The surface of Peptidase E that the binder covered was built from several loops and neighbouring stretches of helix. It was chemically mixed, with aromatic rings and aliphatic side chains lying among acidic and polar groups. The target came from the Microgenomates group, and the sequence used may be one domain of the protein.

Target sequence: MGILALIGSGEFTPAGNEVDKFLISQTKNPKIAILPTAAGLEPDFQKWINDGIAHFKKLGATATGIHLLNRKDAMNNELSNHLTNFNFFYFSGGDPGHLLDTLKGSPAWKVILNKFKSGATLAAASAGAMVIGNSVWARVYAFDKKGEVLPWEPGLNLVNFGLIPHFNEIPHYFNPEQIELVKKNLPKIGKIIGIDENTAYVKIKKSWRILGAGSIHNARTTL

Starting sequence of the 88-residue minibinder: MTVFLRISSKERKLLEYRLFFSIYLLRAEGYEIKLVRSRSGHESSAVRLSPDGKSYYVIAEVREEDAERIISEARKNKFEVEEVPSPE

In silico complex, binder last:
């Protein structure tokens, strides 16, 4: 298996330089794919690609933007074959529900997963990190017929825990009533990890390392 | 009769997290709030980018009698809010 980086935020900014330099150093002849998939429905998804290419160029690496934007793209065999040319896959942030629906069970995800299992680097920021978990609160913008928030659901299951990115900024993004709702909606069992902004939780073989500005938290006790 | 409210922030994630959860809570109290999608064929999200590229916004269609309460709640949560004549 390659290196897995779960990133709380800061993708393509100077705050991510330490993490990204490390990932580059651990990837033989890095060929980086920028995957703006979580932002695939945004009119300005190209900005994510442009920022990623510029960021990695400043770090001495060449990155390529991949137009994997929706389920149709993820089911396209020519796109999936193109992905085999890369050994470093970087999922930027956006909408975790859209990202999950696009990738789950797709040929594109199967190629990326097989490359990762064969030694490729996989980096996933914000929404990207969320879907890597065994569970994910993917539908943060949706409600059921009774007006209740939707539960966490199975993720892509690369790790045996769920994730909450932007963790130290939760009070900025949620008011106190909403924080109580987030707490109430946590899965009843299982480990949930909070990852601060500008921070990466990096798995190398069987060991985890924390890189960047912040910390990793047990979300159940720290929210 | 309904009115359209433009609710905006410089931070997209503030709209995607704080506002949408506020709408959930208001809906649970019985308020009818419809987020009007863009007519663009490339957008399926309710969140739009302002023409000057400096802020993000949603258009909410609400009953006229509910507008004051919804405006107050949005402003309490640090959003800019204005009534607009159309959903575009």
């Amino acid at each position: 298996m390659g290196i897995l980086a779960l990133i709380g935020s800061g993708e393509f900014t100077p705050a991510g330089n330490e993490v990204d330099k490390f990932l580059i150093s651990q990837t033989k002849n890095p060929k980086i794919a920028i995957l703006p998939t979580a932002a695939g429905l945004e009119p300005d998804f190209q900005k994510w690609i442009n920022d990623g290419i510029a960021h990695f160029k400043k770090l001495g690496a060449t990155a390529t933007g991949i137009h994997l934007l929706n389920r149709k793209d993820a089911m396209n065999n020519e796109l999936s074959n193109h992905l085999t040319n890369f050994n470093f896959f970087y999922f930027s942030g956006g909408d975790p529900g859209h990202l999950l629906d696009t990738l789950k069970g797709s040929p594109a995800w199967k190629v990326i997963l097989n490359k990762f299992k064969s030694g490729a680097t996989l980096a996933a920021a914000s929404a990207g990190a969320m879907v890597i978990g065994n569970s994910v609160w993917a539908r943060v913008y949706a409600f059921d017929k009774k007006g209740e928030v939707l539960p966490w659901e199975p993720g892509l299951n690369l790790v045996n825990f769920g994730l909450i990115p932007h963790f130290n900024e939760i009070p900025h993004y949620f008011n106190p009533e909403q924080i109580e709702l987030v707490k109430k909606n946590l899965p009843k069992i299982g480990k949930i990890i909070g990852i601060d902004e500008n921070t990466a939780y990096v798995k190398i073989k069987k060991s985890w390392r924390i890189l960047g500005a912040g910390s990793i938290h047990n979300a159940r006790t720290t929210l | 009769m309904t009115v359209f409210l433009r609710i905006s922030s410089k931070e997209r994630k503030l709209l995607e997290y704080r506002l949408f959860f506020s709408i959930y809570l208001l809906r649970a109290e019985g308020y009818e709030i419809k987020l009007v999608r863009s007519r663009s064929g490339h957008e399926s999200s309710a969140v739009r980018l302002s023409p000057d590229g400096k802020s993000y916004y949603v258009i909410a269609e609400v009953r006229e009698e509910d507008a004051e309460r919804i405006i107050s709640e949005a402003r309490k949560n640090k959003f800019e809010v204005e009534e607009v004549p159309s959903p575009e």

All structures and changes in binding were predicted by computer, and none was measured in the laboratory. Each design was made from the best one so far, called the working design, and compared with it. The starting sequence filled that role first, although the model could not place it reliably on the target.

## Design 1: positions 18 and 24

Two mutations were made in the binder's first helix, R to Q at position 18 and Y to R at position 24. Neither original residue had contacts that could be assigned. Predicted binding stayed about the same. Removing one positive charge and adding another farther along the helix left the placement uncertain, and the pair was set aside.

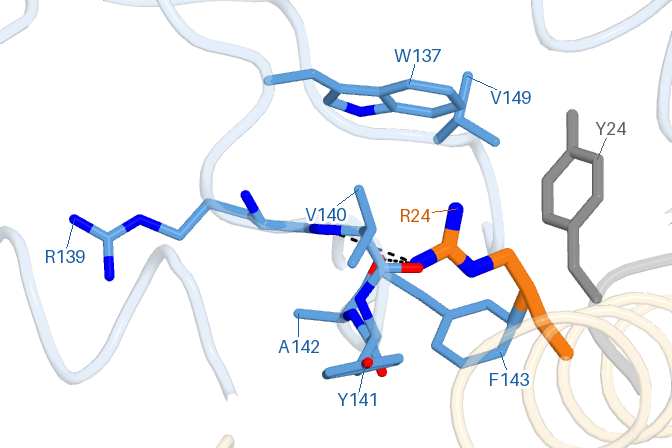
Y to R at position 24 near target W137, Y141 and F143, with the old side chain gray, the new one orange and target residues blue. Dashes in these pictures mark polar contacts in a single prediction; a bond that most other predictions lack is treated as absent in the text.

## Design 2: positions 18 and 43

The mutations were R to I at position 18 and, in a binder loop, E to Q at position 43. Each removed a charged residue whose partners were unknown. This design was predicted to bind worse and was dropped. It also lacked a dependable position on the target, so no contact could explain the decline.

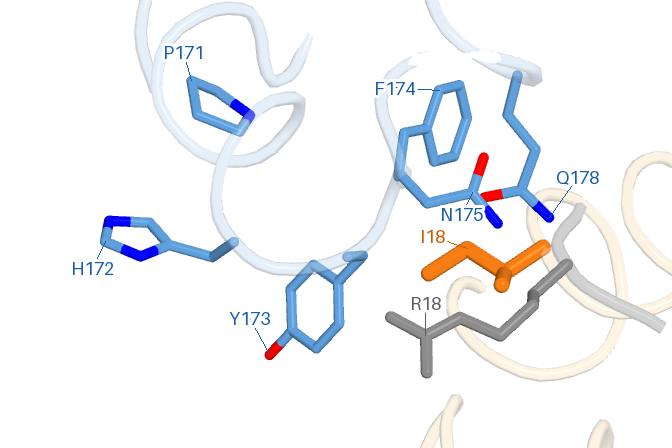
R to I at position 18, with target H172, Y173 and Q178.

## Design 3: positions 11 and 49

Two loop residues with no established contacts were shortened, E to G at position 11 and L to A at position 49. Computed binding hardly moved. Neither small replacement touched the target consistently, and the starting sequence remained the working design.

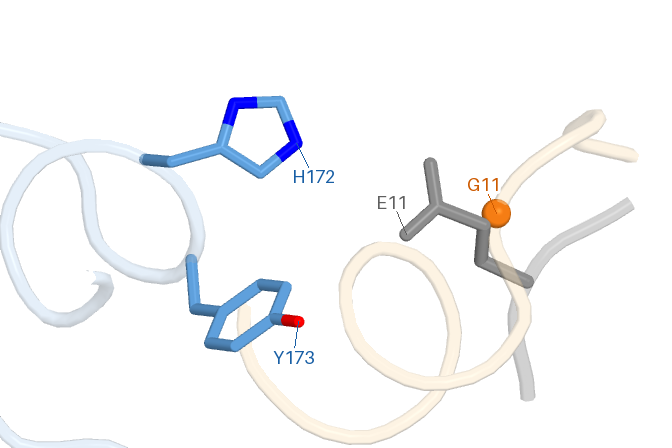
E to G at position 11, with target H172 and Y173.

## Design 4: positions 17 and 18

Y to F at position 17 removed a hydroxyl, and R to K at position 18 kept a positive charge on a smaller group. The partners of both helix residues were still undefined. Predicted binding was weaker. The arrangement of the complex remained too uncertain to suggest why, and neither mutation was kept.

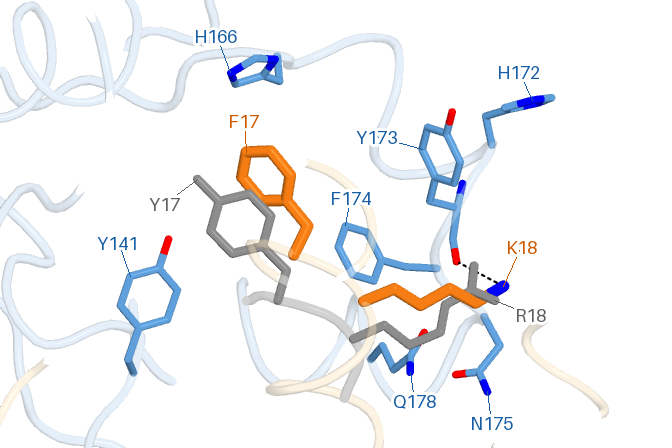
Y to F at position 17 and R to K at position 18, with target H172, Y173, F174 and Q178.

## Design 5: positions 21 and 24

Two aromatic rings without known contacts were removed from the first helix, by F to S at position 21 and Y to G at position 24. Computed binding rose sharply, and this became the working design.

The binder now had a definite position. Its S21 rested against target Y141 and Q178, while G24 grazed target Y141 and F143. Residues three apart lie on roughly the same face of a helix, so the two rings together may have held that face away from the target. Their separate contributions could not be determined.

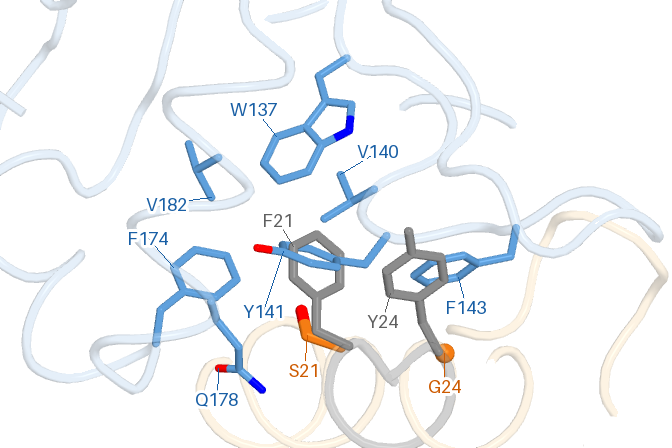
F to S at position 21 and Y to G at position 24, with target Y141, F143 and Q178.

## Design 6: position 39

The single mutation was R to V at position 39, a loop site where the arginine lay against target L41. The design was predicted to bind better, and the valine was carried forward. It touched the same leucine. A compact hydrocarbon side chain probably suited this nonpolar partner better than a long, flexible, charged one.

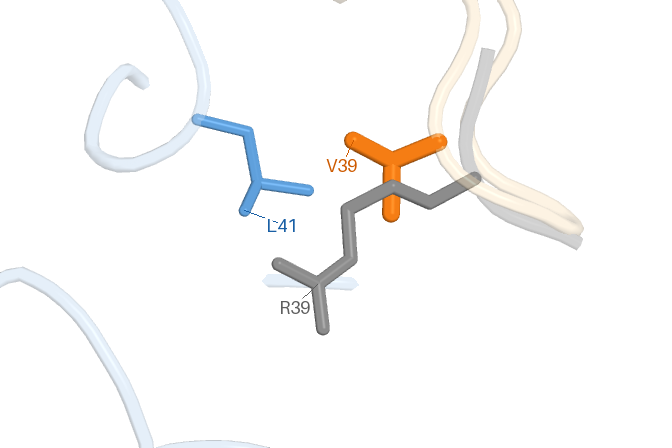
R to V at position 39, with target L41.

## Design 7: position 18

R to K at position 18 was now tested alone. Binder R18 had hydrogen bonded to the backbone of target H172, while its own backbone bonded to the Y173 backbone and to Q178. Computed binding went down, so arginine stayed.

Lysine preserved the bonds made by the binder's backbone and packed against target Y173 and F174, and binder L14 gained contact with H172. The hydrogen bond to the H172 backbone, however, was lost. Charge alone was evidently not enough, and the reach and multiple donors of arginine's guanidinium group probably mattered.

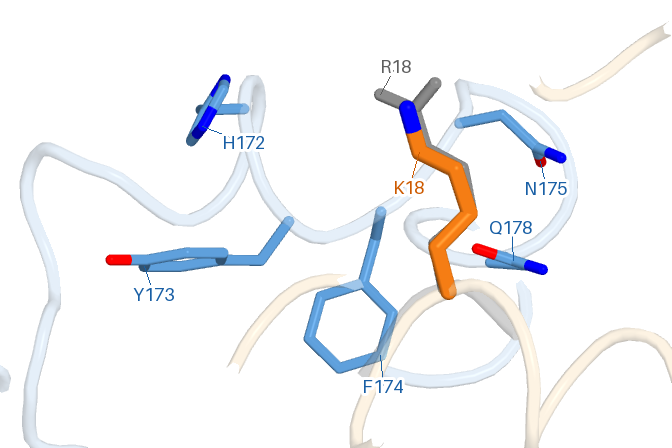
R to K at position 18, with target H172, Y173, F174 and Q178.

## Design 8: positions 14 and 17

This design combined L to D at position 14 with Y to F at position 17. The leucine had packed against target Y173, and the tyrosine against I170, Y173 and F174. Predicted binding was much weaker, and the pair was rejected.

D14 scarcely reached Y173, while F17 kept Y173 and F174 but exchanged I170 for H166. Binder E11 lost its hydrogen bond and packing with target H172, and binder K13 left H166 and formed a salt bridge with target E197. Binder R18 and S21 also gained some packing. Putting a short acid where leucine had covered an aromatic ring was a plausible cost, although the missing hydroxyl may have contributed.

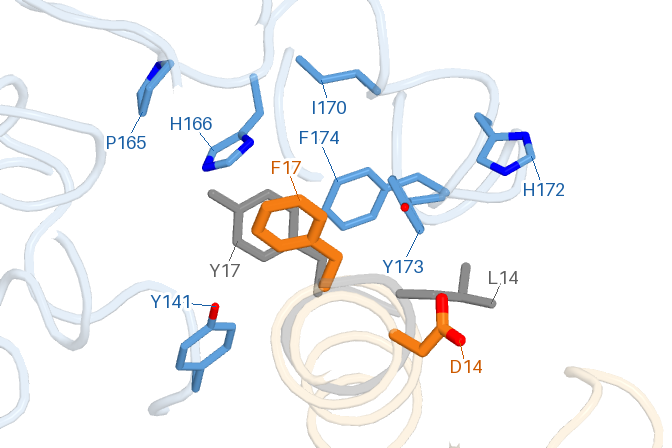
L to D at position 14 and Y to F at position 17, with target H166, I170, Y173 and F174.

## Design 9: positions 28 and 43

Leucine entered at two sites, through A to L at position 28 in the first helix and E to L at position 43. The alanine had only brushed target G147, and the glutamate had done the same to target D95. Computed binding fell steeply, and both mutations were discarded.

L28 packed against target F143 and G147, and binder Y17 gained target H166, but L43 had no lasting contact. Added packing thus did not ensure a better prediction. The larger residue may have crowded the helix, or the loop may have depended on glutamate, but the contacts did not settle the matter.

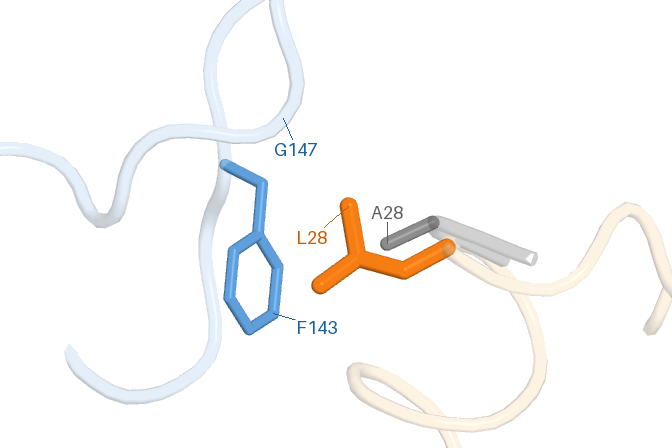
A to L at position 28, with target F143 and G147.

## Design 10: positions 25 and 43

The mutations were L to V at position 25 and E to Q at position 43. Helix residue L25 had spanned target F143 and L181, while E43 lay at the edge of target D95. The design was predicted to bind far worse and was not kept.

Valine retained F143 but no longer reached L181. Q43 made no persistent contact, and binder S44 lost a hydrogen bond to D95, although binder Y17 picked up target H166. Both the shorter hydrophobic side chain and the disturbed loop could have been responsible.

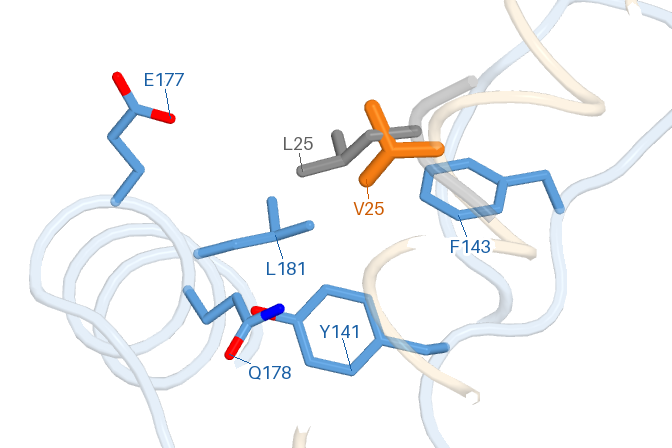
L to V at position 25, with target F143 and L181.

## Design 11: positions 42 and 44

The binder loop received H to Y at position 42 and S to F at position 44. The histidine had packed against target L41 and H98, and both old residues had hydrogen bonded to target D95. Predicted binding was stronger, making this the new working design.

Y42 packed against target L41, G97, H98 and D101 and hydrogen bonded to D101, while F44 lay against D95 and V140. An unfavourable approach between binder E16 and target E42, both negative, also disappeared. Broader ring packing and a new polar partner apparently outweighed the two lost bonds to D95, though the gain belonged to the pair.

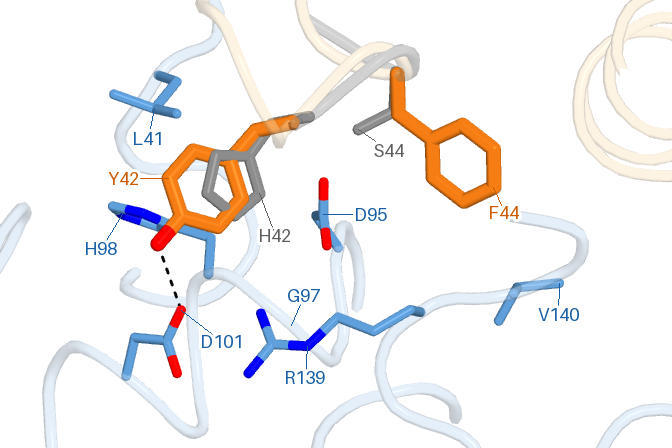
H to Y at position 42 and S to F at position 44, with target L41, D95, H98, D101 and V140.

## Design 12: positions 17 and 18

The next mutations were Y to W at position 17 and R to F at position 18. Y17 had rested on target Y173 and F174, beside the hydrogen bonds from R18 to target H172, Y173 and Q178. Computed binding dropped heavily, and the design was abandoned.

The model could no longer place the binder with confidence. Phenylalanine cannot supply arginine's side-chain hydrogen bonds, and tryptophan needs more room than tyrosine, so either could have upset the fit.

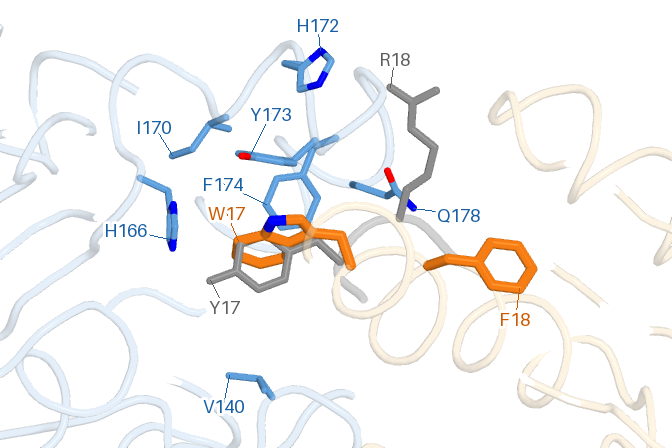
Y to W at position 17 and R to F at position 18, with target H172, Y173, F174 and Q178.

## Design 13: positions 25 and 45

Methionine was introduced twice, as L to M at position 25 and S to M at position 45. In the working design, L25 touched target F143, E177 and L181, and loop residue S45 touched target L41. The result was weaker predicted binding, so neither was retained.

M25 kept E177 and L181 but lost F143, while M45 added target E42 to the L41 contact. Valine at position 25 had lost the opposite partner, L181. Leucine's shape therefore seemed suited to bridging both, although each replacement had come with a second mutation.

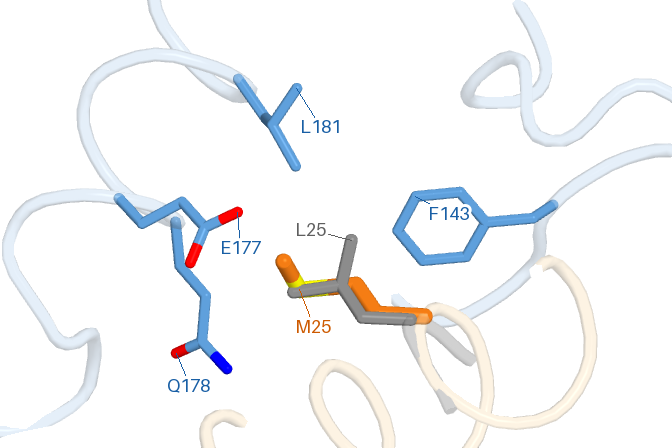
L to M at position 25, with target F143, E177 and L181.

## Design 14: position 44

F to L at position 44 replaced the ring that lay against target D95 and V140 with a smaller, branched side chain. This design was predicted to bind worse, and phenylalanine was kept.

Leucine touched D95 and Y141 but not V140. Binder S21 also lost its packing with target Y141, and binder Y42 its packing with D101. Hydrophobicity alone seemed insufficient here, and the broad, flat ring may have helped seat the surrounding residues.

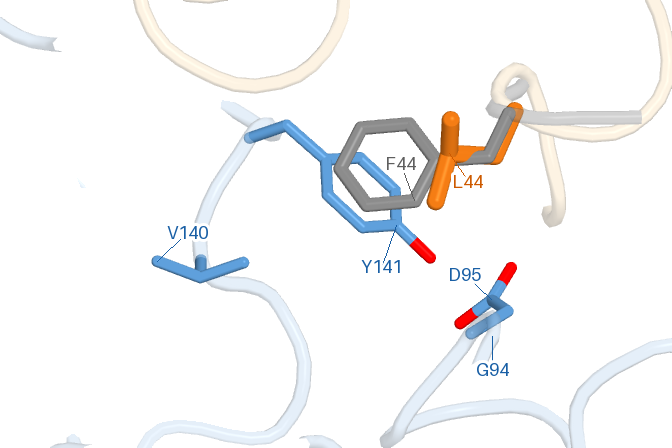
F to L at position 44, with target D95, V140 and Y141.

## Design 15: positions 18 and 43

R to W at position 18 was paired with E to M at position 43. The arginine had been hydrogen bonded to target H172, Y173 and Q178, whereas the glutamate merely skimmed target D95. Predicted binding was far weaker, and the working design stood.

No reliable placement remained. As in design 12, a bulky ring at position 18 accompanied the loss of a defined complex. This was consistent with a need for arginine, but an effect of M43 could not be excluded.

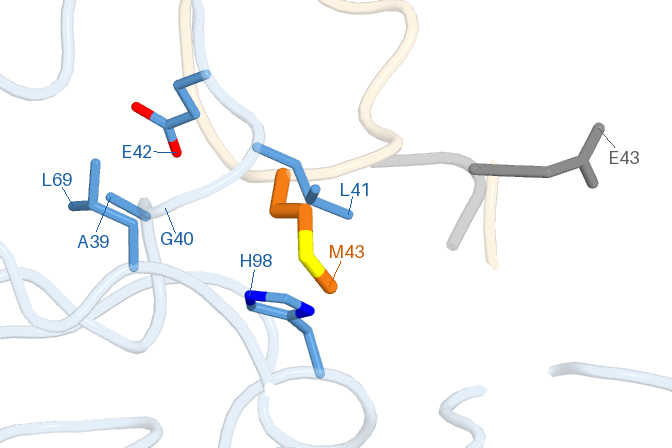
E to M at position 43, with the variant laid onto the earlier design's pose near target L41, E42 and H98.

## Design 16: positions 21 and 44

S to F at position 21 restored the starting residue, and F to H at position 44 made that ring smaller and polar. S21 had touched target Y141 and Q178, and F44 had touched target D95 and V140. Computed binding went down, and the mutations were not adopted.

F21 packed widely, against target W137, F143, V149, F174, Q178 and L181. H44 moved to target E42 and Y141, hydrogen bonding to the latter. Binder Y42 shifted too, giving up target G97 and D101 for E42, D95 and a bond to the A38 backbone. The rearranged loop may have cancelled any benefit at position 21. A ring at 21 could evidently fit in this background, which had glycine at 24.

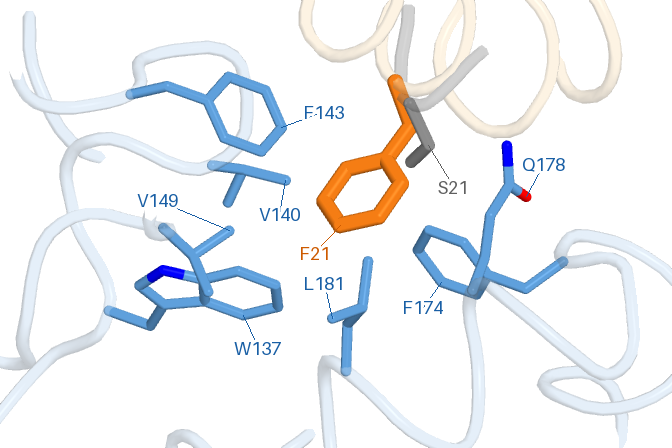
S to F at position 21, with target W137, F143, V149, F174, Q178 and L181.

## Design 17: positions 12 and 44

The mutations were R to W at position 12 and F to Y at position 44. R12, in the first helix, had formed a salt bridge with target E42, while F44 covered target D95 and V140. The design was predicted to bind much worse and was rejected.

Its position on the target became uncertain. Tryptophan could not replace the charge pair, and tyrosine's hydroxyl may have fitted poorly where the plain ring had sat. The two effects could not be separated.

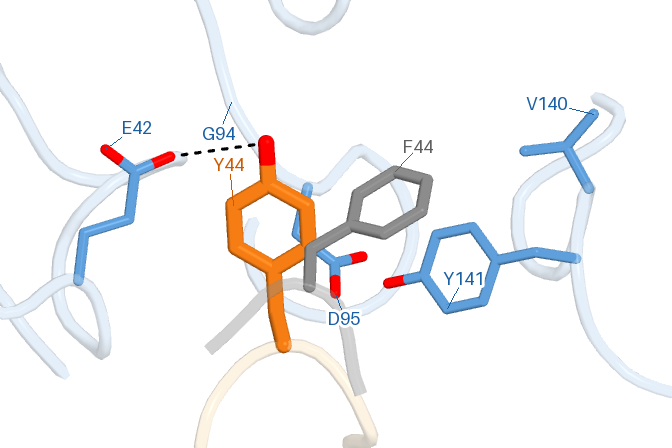
F to Y at position 44, with target E42, D95, V140 and Y141.

## Design 18: positions 21 and 88

S to M at position 21 was combined with E to D at position 88. The serine had contacted target Y141 and Q178, while the glutamate, at the binder's C terminus, had no regular partner. Computed binding went up, and both mutations were kept.

M21 reached target W137, F174, Q178 and L181, whereas D88 still made no consistent contact. Methionine was therefore the likelier cause, though it was not tested alone. Its flexible, nonpolar chain plausibly filled a hydrophobic recess that serine had left largely empty.

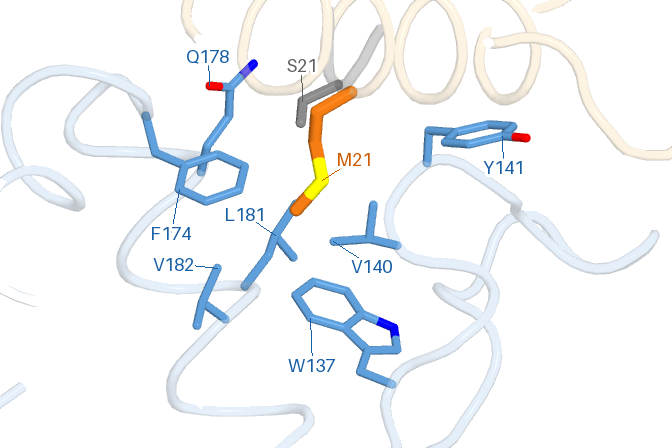
S to M at position 21, with target W137, F174, Q178 and L181.

## What the target favoured

Design 18 was the best overall and was predicted to bind far better than the starting sequence, with a confidently modelled interface. It differed from the start by M21, G24, V39, Y42, F44 and D88.

Final sequence: MTVFLRISSKERKLLEYRLFMSIGLLRAEGYEIKLVRSVSGYEFSAVRLSPDGKSYYVIAEVREEDAERIISEARKNKFEVEEVPSPD

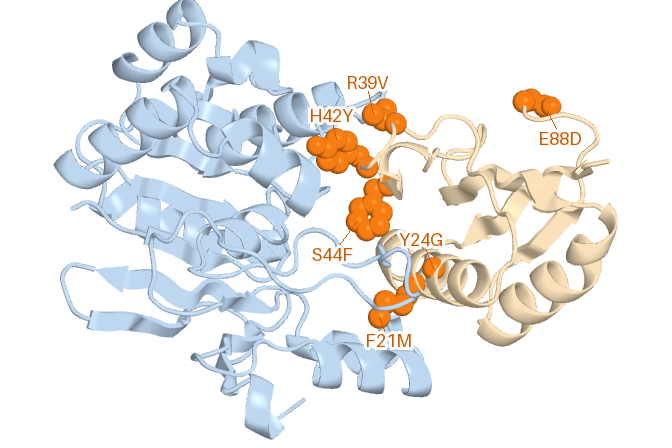
The whole final complex, with the target pale blue, the binder pale orange and side chains that differ from the start shown as orange spheres.

Along the binder's first helix, the predictions favoured nonpolar packing framed by polar contacts. L14 and Y17 covered target Y173, with Y17 also on F174, and F20 lay against target Y141. Methionine at 21 reached the recess around target W137, F174 and L181, leucine at 25 bridged F143 and L181, and position 24 carried only glycine. Arginine at 18 bonded to the target H172 backbone and was preferred even to lysine. Binder R12 paired with target E42, while binder E11, S22 and second-helix residue N77 hydrogen bonded to target H172, Q178 and N175, respectively.

In the binder loop, the predictions favoured a compact nonpolar residue at 39 against target L41, tyrosine at 42 to pack on H98 and bond to D101, and phenylalanine at 44 over D95, V140 and Y141. Glutamate at 43, whose backbone bonded to target Y141 in the final model, was best left in place, since every design that replaced it had weaker predicted binding.

The clearest changes to avoid, each tested alone, were lysine at 18 and leucine at 44. With less certainty, because the evidence came from paired mutations, the predictions also disfavoured keeping rings at both 21 and 24, placing an acid at 14, introducing bulky rings at 12 or 18, replacing Y17 or L25, enlarging A28, and putting a polar ring at 44.